Designing a Minibinder for the Toxin RelE

The target is RelE, the toxin of a bacterial addiction module. Its site combines an exposed strand with neighbouring helices, and the binder is a 78-residue miniprotein. All structures and binding outcomes here are predictions from modelled interfaces, not measurements.

Target sequence: MSYKVITLSYFDKQAKRLVKKYPSLKQELISLIESLQNNPTQGVGIGNNCFKIRIAIASKGKGKRGGARIISHVHIDKEKVYLLSMYDKAEQENISDLQIKALLNLIH

Starting binder: DPQESNGYTLAFWLAIEKGNDKKLAARIFRRAVEKGIEPEEIKQVIETLKKILKKGKNPKLARKVIRMWEKRLKELEQ

Co-folded model of the target and the binder:
């Protein structure tokens, strides 16, 4: 049994911008989309069946600025994993609970 | 209102429009077939690729991948 990976248009816009800025993210993001189908709960749980997934940005060098973060939501009943947001840790320290809730309200 | 898309549409957009990456596009196709991509998902990918083709970005690769997916769709509809 595998999950379907769904992306919100909000996520797509963020992903496209970051991949333009950091081309190494392209293969990491594609690999994540592929692996989530069989491993939907990757990352650290942050409540509301949401997870924070860390992705390295190879072109920035090692670890000093962190990498990108992806926020996911796993919908068990529908067997779908939603990609809600993607951000560069250097540009945005965290995502607020209010923003996560707003994104979750867009899922039907 | 935000729209939802299957993840393969973003994956092919990244491989073709941003990178003209033949090897990556081939990998995504093979993995999607292995994972049992459904006809509805294939149709969404084809629509995305047609939009890329209309923009004139990397048309040779986009057309090739469209043909590959159209062939697969016909196989599944038998």
């Amino acid at each position: 049994m595998s999950y379907k990976v769904i992306t919100l248009s909000y996520f797509d816009k963020q992903a496209k911008r970051l991949v333009k800025k950091y081309p190494s993210l392209k293969q990491e993001l594609i690999s994540l989309i592929e692996s989530l189908q069989n491993n939907p709960t990757q990352g650290v749980g942050i409540g509301n069946n949401c997870f924070k997934i860390r992705i390295a940005i190879a072109s920035k060098g090692k670890g000093k600025r962190g990498g990108a973060r992806i926020i996911s939501h796993v919908h068990i009943d529908k067997e779908k994993v939603y990609l809600l947001s993607m951000y560069d840790k250097a540009e945005q320290e965290n995502i607020s609970d209010l923003q996560i809730k707003a994104l979750l309200n867009l899922i039907h | 209102d935000p729209q939802e898309s299957n993840g393969y549409t973003l994956a092919f957009w990244l491989a073709i429009e941003k990178g003209n990456d033949k090897k990556l596009a081939a990998r995504i196709f093979r993995r999607a077939v292995e994972k049992g991509i459904e006809p509805e998902e294939i149709k969404q990918v084809i629509e995305t690729l047609k939009k890329i083709l209309k923009k004139g970005k990397n048309p040779k690769l986009a057309r090739k991948v469209i043909r590959m997916w159209e062939k697969r769709l016909k196989e599944l509809e038998q």

1. Problem: Could you check whether L14K, D21E, L24F and I28F give the target a stronger predicted partner than the starting design? Solution: No, a far weaker one, with no reliable pose. Binder L14 packs against target V19, K26, L29 and I30, binder L24 and I28 meet target I30, and binder D21 pairs with target K26. Added charge and bulk may disrupt this greasy patch.

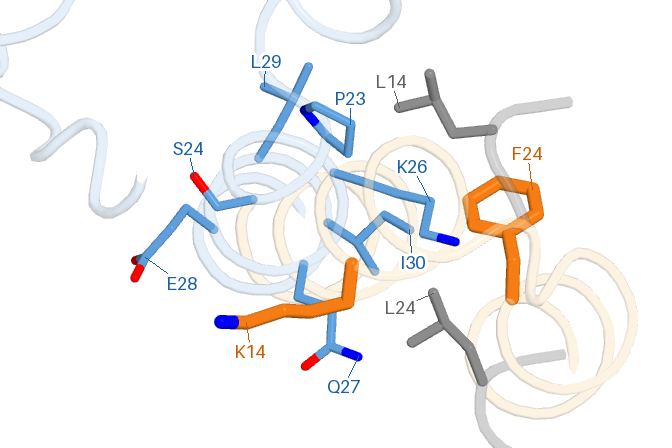
L14K and L24F overlaid on the earlier pose near target K26, L29 and I30, with old side chains gray, new ones orange and target residues blue. These views use one predicted model apiece and draw its polar contacts as dashes; the text goes by what most predictions agree on, which may be fewer bonds.

2. Problem: Do E4M, S5K and G7A bring about stronger predicted binding? Solution: Yes, and this variant becomes the current lead. On the binder's strand, M4 extends the old contact with target I6 to L8, Y82 and I107, while K5 keeps the backbone hydrogen bond to target T7. Binder A7, in the first helix, retains its backbone bond to target V5 and adds packing on V5 and I33. Fuller hydrophobic contact probably helps, though no change is isolated.

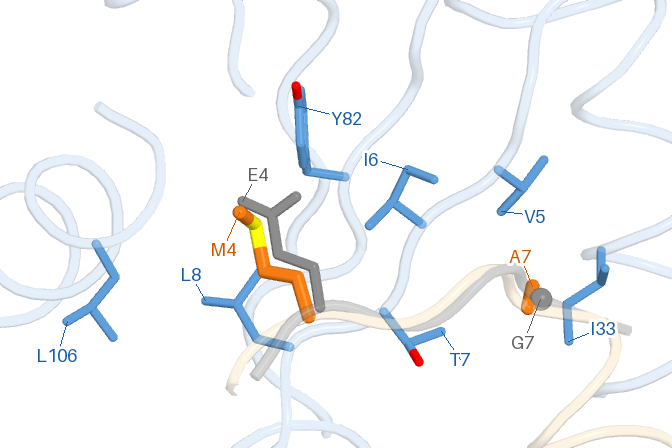
E4M and G7A among target V5, I6, L8, I33 and Y82.

3. Problem: Summarise the predicted binding consequence of Y8A, L10M, W13Q and L14W. Solution: Greatly reduced binding, without a dependable pose. In the lead's first helix, Y8 hydrogen-bonds to target Q37, L10 and W13 rest on target K16, and L14 fills the patch by target V19. Removing aromatic rings while crowding that patch could spoil the fit.

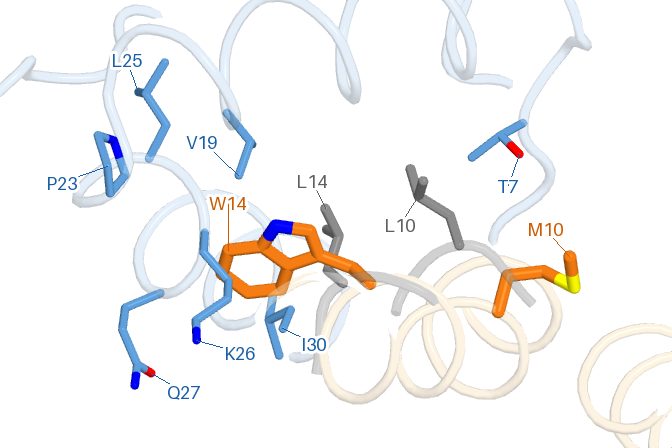
L14W and L10M overlaid on the earlier pose near target T7, V19, K26 and I30.

4. Problem: Are L10Y, W13Q, R31S and K35L worth making? Solution: Probably not; binding is predicted to fall sharply. Binder Y10 only grazes the target where leucine packed on F11 and K16, and binder Q13 loses hold of target K16. In the second helix, S31 still meets target E34, but L35 trades a hydrogen bond to target N38 for packing on Q37. Binder D21 also loses its salt bridge, suggesting a broadly loosened interface.

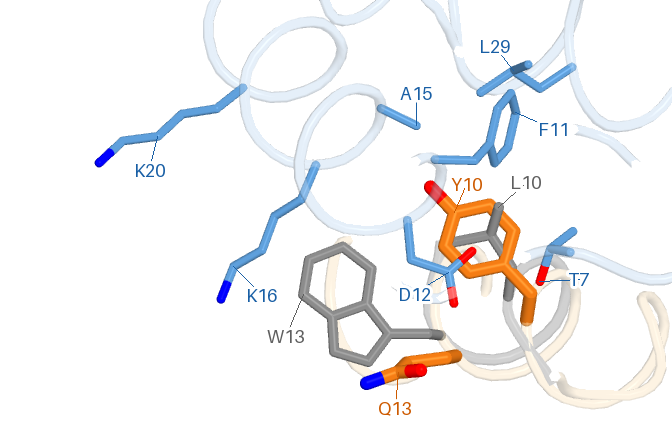
L10Y and W13Q beside target F11, D12, A15 and K16.

5. Problem: Suppose R31N were introduced. What would happen to predicted binding? Solution: It would likely improve, making this the current lead. Binder N31 keeps the arginine's packing on target E34 and adds a hydrogen bond to target Q37, so a short amide seems well placed here. Binder L10 also gains contact with target D12, and binder K35 with target S2.

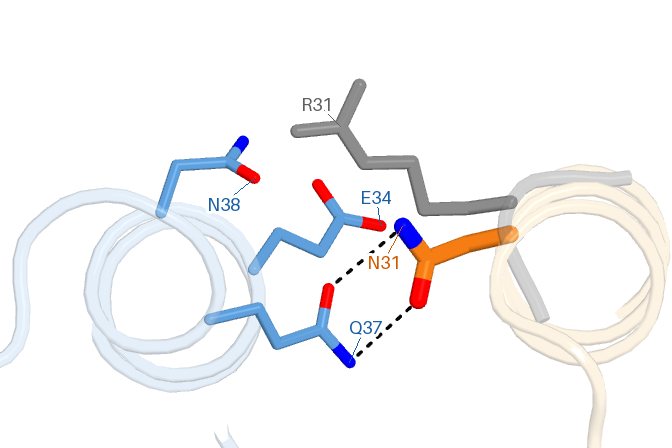
R31N beside target E34, Q37 and N38.

6. Problem: Could you check whether A26S makes a stronger predicted partner than the current lead? Solution: No, an equivalent one, and the lead stays. Neither alanine nor serine at this second-helix position steadily touches the target, so the hydroxyl has little to offer.

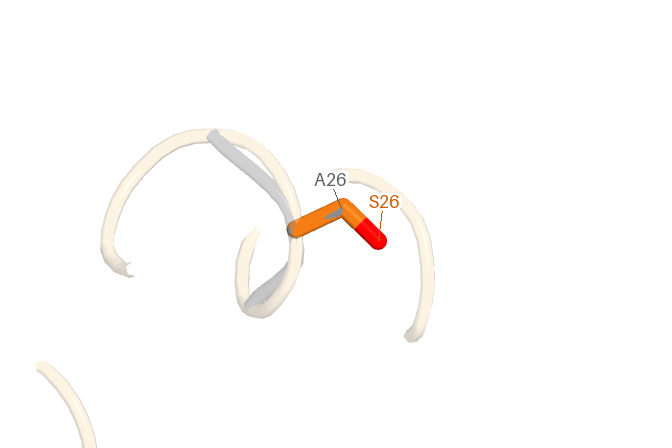
A26S, with no target residue close enough to draw.

7. Problem: Do A7Y, L14I, L24R and E38M strengthen predicted binding? Solution: No, it weakens greatly, and the pose is uncertain. Tyrosine may overfill the space by target V5 and I33, while methionine cannot keep binder E38's salt bridge to target K4. The leucine replacements alter shape and charge near target K26 and I30, so blame cannot be assigned.

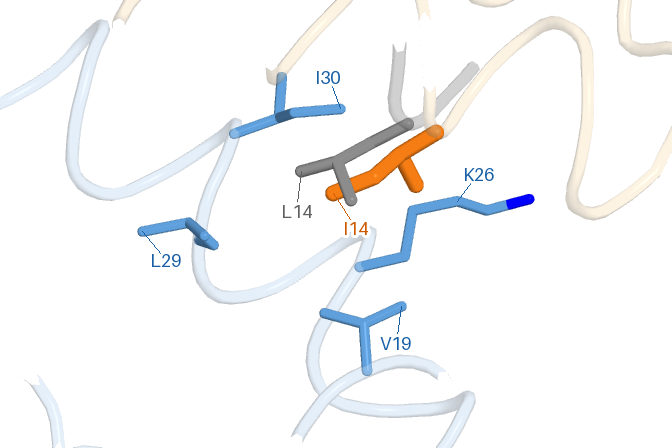
L14I overlaid on the earlier pose among target V19, K26, L29 and I30.

8. Problem: Summarise the expected effect of Q3L, L24D, G36W and E38Q. Solution: Much weaker binding, with no credible placement. Binder Q3's bond to target S9 uses backbone atoms, which leucine also offers. Likelier problems are a charge replacing binder L24 against target I30, and added bulk and a lost salt bridge in the binder loop beside target K4.

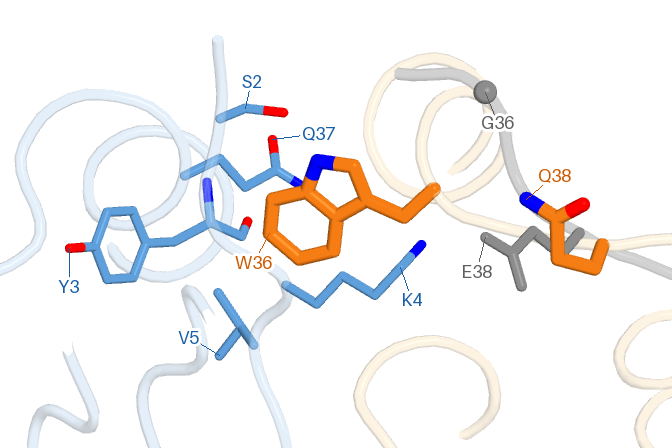
G36W and E38Q overlaid on the earlier pose near target S2, K4 and Q37.

9. Problem: Is Y8F worth making? Solution: Not for binding; little change is expected, and the lead stands. Without its hydroxyl, binder F8 loses the hydrogen bond to target Q37 and merely brushes it. That bond appears dispensable, though a new backbone bond from binder P2 to target S9 may compensate.

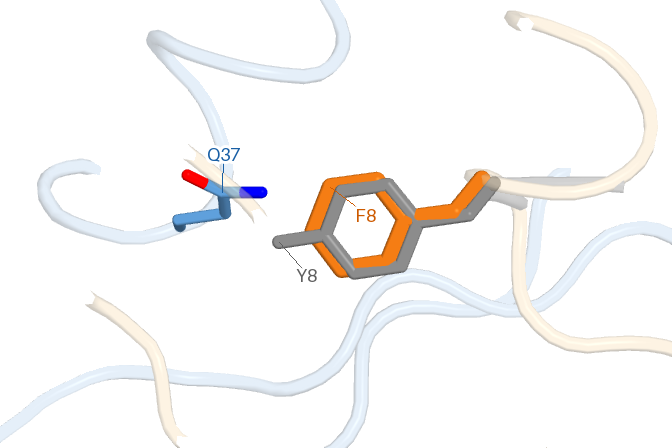
Y8F beside target Q37.

10. Problem: Suppose L10I, R27H and N31D were introduced. How would predicted binding respond? Solution: It would probably weaken drastically, leaving no trustworthy pose. Binder R27 hydrogen-bonds to target S31 and forms a salt bridge with target E34. Histidine is shorter and mostly neutral, and binder D31 could repel that glutamate. Isoleucine may also fit poorly where binder L10 meets target F11.

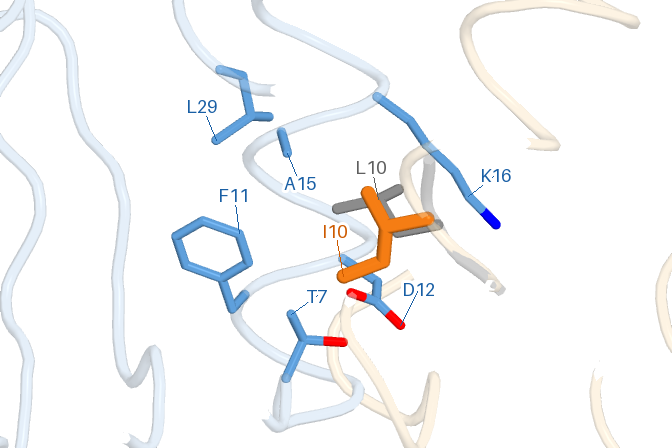
L10I overlaid on the earlier pose near target F11, D12 and K16.

11. Problem: Could you check whether L14T, G19T, L24N and K35E yield a stronger predicted partner? Solution: No, a far weaker one, whose placement is unresolved. Polar replacements for the binder's leucines plausibly undermine packing around target I30. The variant also enlarges a loop glycine near target K26 and reverses the charge of binder K35, which hydrogen-bonds to target N38.

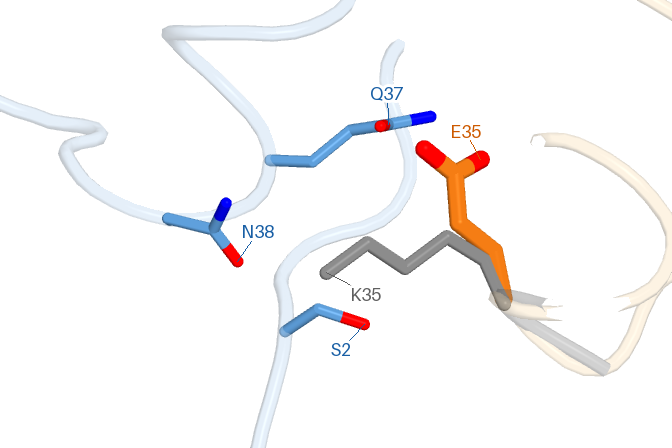
K35E overlaid on the earlier pose beside target S2, Q37 and N38.

12. Problem: Does I28V bring about stronger predicted binding? Solution: No, it roughly matches the lead, which is retained. Binder V28 still packs on target I30, so a smaller hydrophobe apparently suffices. Binder E38's salt bridge to target K4 disappears without evident cost.

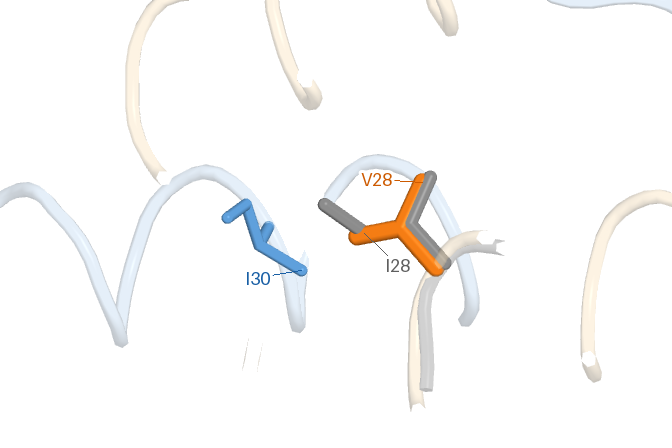
I28V against target I30.

13. Problem: Summarise the predicted binding consequence of Q3F. Solution: Essentially unaltered binding, so the lead stays. Binder F3 keeps the backbone hydrogen bond to target S9, but its ring finds no steady packing partner.

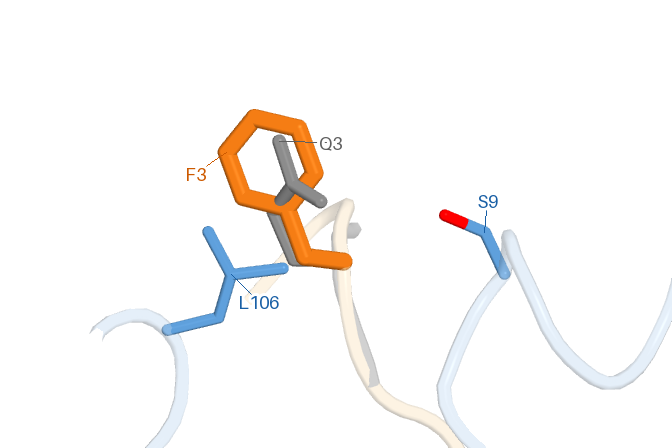
Q3F near target S9 and L106.

14. Problem: Are A7L, G19N and K35R worth making? Solution: Probably not; binding is predicted to fall. Binder L7 additionally reaches target Q37, N19 now packs on target K26, and R35 hydrogen-bonds to target S2 as well as N38. However, binder L14 loses target K26 and L29, and binder L24 loses target Q27. The larger side chains may shift the helices, trading away better contacts.

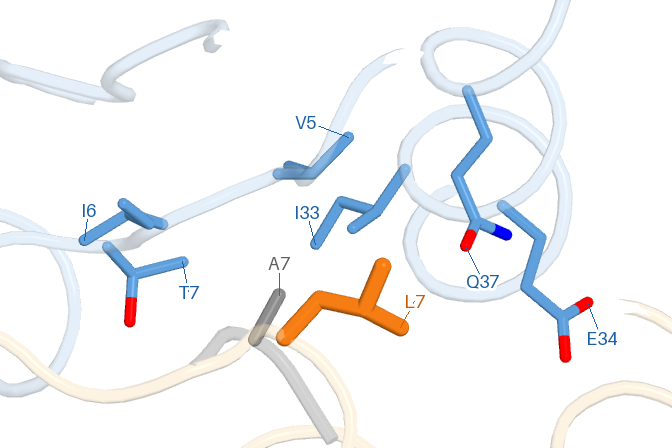
A7L among target V5, I33 and Q37.

15. Problem: Suppose A7S were introduced. What would happen to predicted binding? Solution: Probably very little, and alanine is kept. Binder S7 preserves packing on target V5 and I33 and adds a hydrogen bond to V5's backbone. That bond may only repay the cost of taking a hydroxyl out of water.

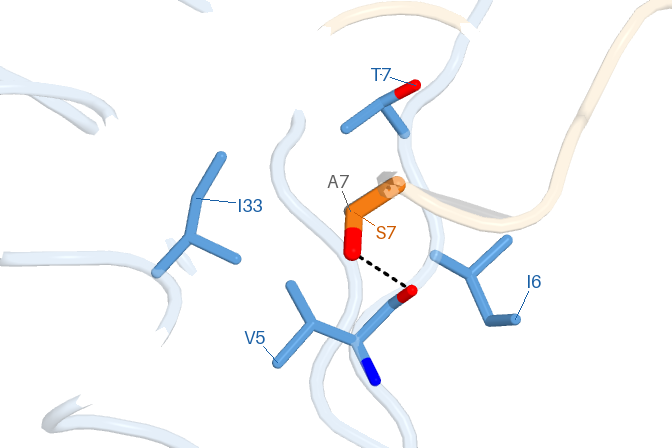
A7S beside target V5 and I33.

16. Problem: Could you check whether Q3I, N6S, T9A and P39A make a stronger predicted partner? Solution: Yes, and this becomes the current lead. Binder I3 keeps the backbone bond to target S9 and adds hydrophobic packing on target L106. Binder S6 only skims the target, and A9 and A39, like their predecessors, make no steady contact. Elsewhere, binder K18 and G36 gain backbone hydrogen bonds with target K26 and K4, while binder L14 loses target L29. Both new packing and subtle reshaping could contribute.

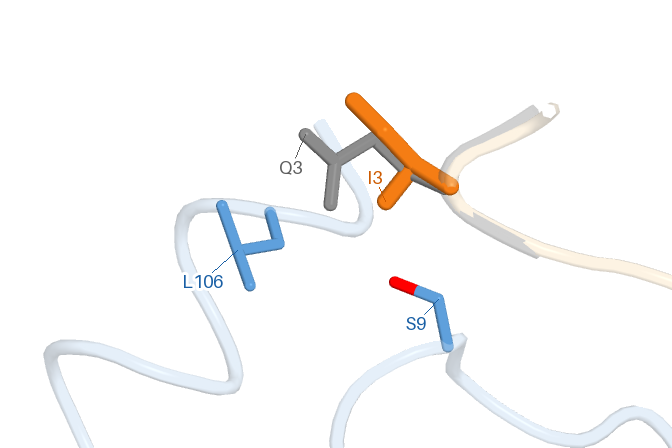
Q3I near target S9 and L106.

17. Problem: Does K18E strengthen predicted binding? Solution: No, it stays about level, and the lead is unchanged. In the binder's loop, E18 keeps the contact with target V19 and backbone bond to K26, and adds packing on target K20. No salt bridge forms, which may explain why reversing the charge matters so little.

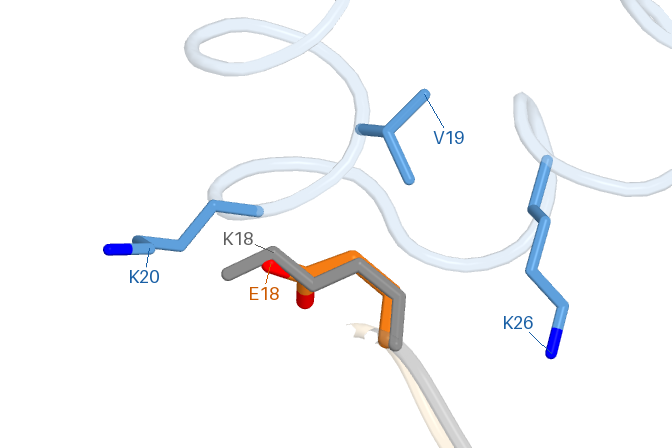
K18E near target V19, K20 and K26.

18. Problem: Summarise the expected effect of G19E, L24A, N31K and A32G. Solution: Severely reduced binding, with no settled pose. Alanine is probably too short to replace binder L24 against target K26, Q27 and I30, and lysine replaces the amide that bonds to target Q37. Removing a loop glycine and adding a helical one could also unsettle the binder's fold.

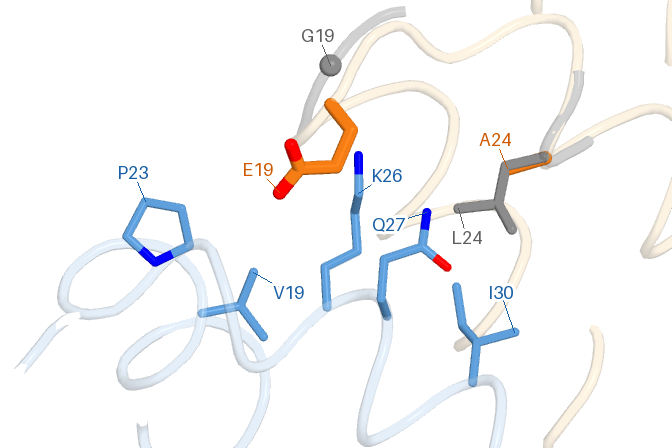
L24A and G19E overlaid on the earlier pose near target K26, Q27 and I30.

19. Problem: Is N31P worth making? Solution: Probably not; weaker binding is predicted. Binder P31 loses the contacts with target E34 and Q37, and binder K35 loses its hydrogen bond to target N38. Proline lacks a backbone hydrogen-bond donor and may distort the second helix.

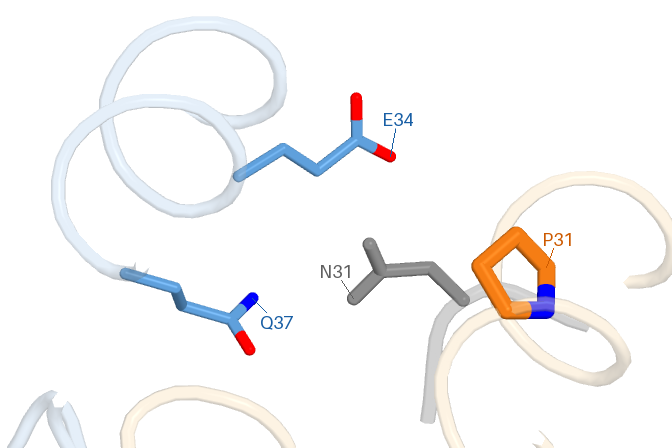
N31P near target E34 and Q37.

The best design is variant 16, predicted to bind far better than the start, with a confidently modelled interface. It carries Q3I, E4M, S5K, N6S, G7A, T9A, R31N and P39A.

Final binder: DPIMKSAYALAFWLAIEKGNDKKLAARIFRNAVEKGIEAEEIKQVIETLKKILKKGKNPKLARKVIRMWEKRLKELEQ

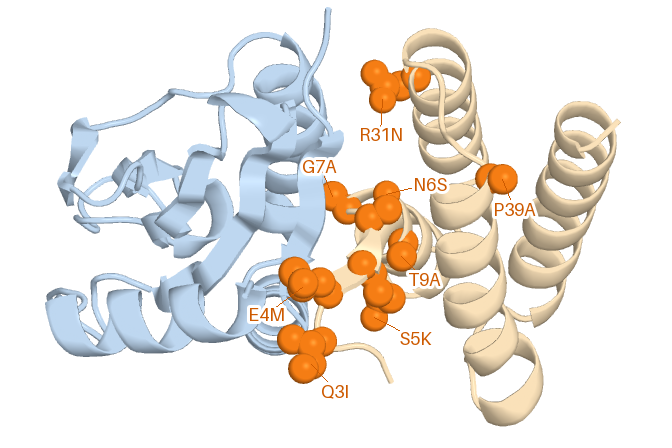
The final complex, with the target pale blue, the binder pale orange and side chains differing from the start as orange spheres.

The predictions favor backbone pairing of binder positions 3, 5 and 7 with target S9, T7 and V5. Alongside it, they favor hydrophobic I3 against target L106, M4 against target I6, L8, Y82 and I107, and a small alanine or serine at binder position 7. Binder L10, W13, L14, L24 and isoleucine or valine at 28 supply nonpolar packing on the target's helices.

Polar contacts complete the modelled interface: binder N31 bonds to target Q37 and K35 to target N38, while binder K5, D21, R27 and E41 form salt bridges with target D12, K26, E34 and K4, respectively. The predictions disfavor proline at binder position 31. They also caution against bulk at 7 and replacing the leucines at 10, 14 and 24, although those changes are only tested alongside others.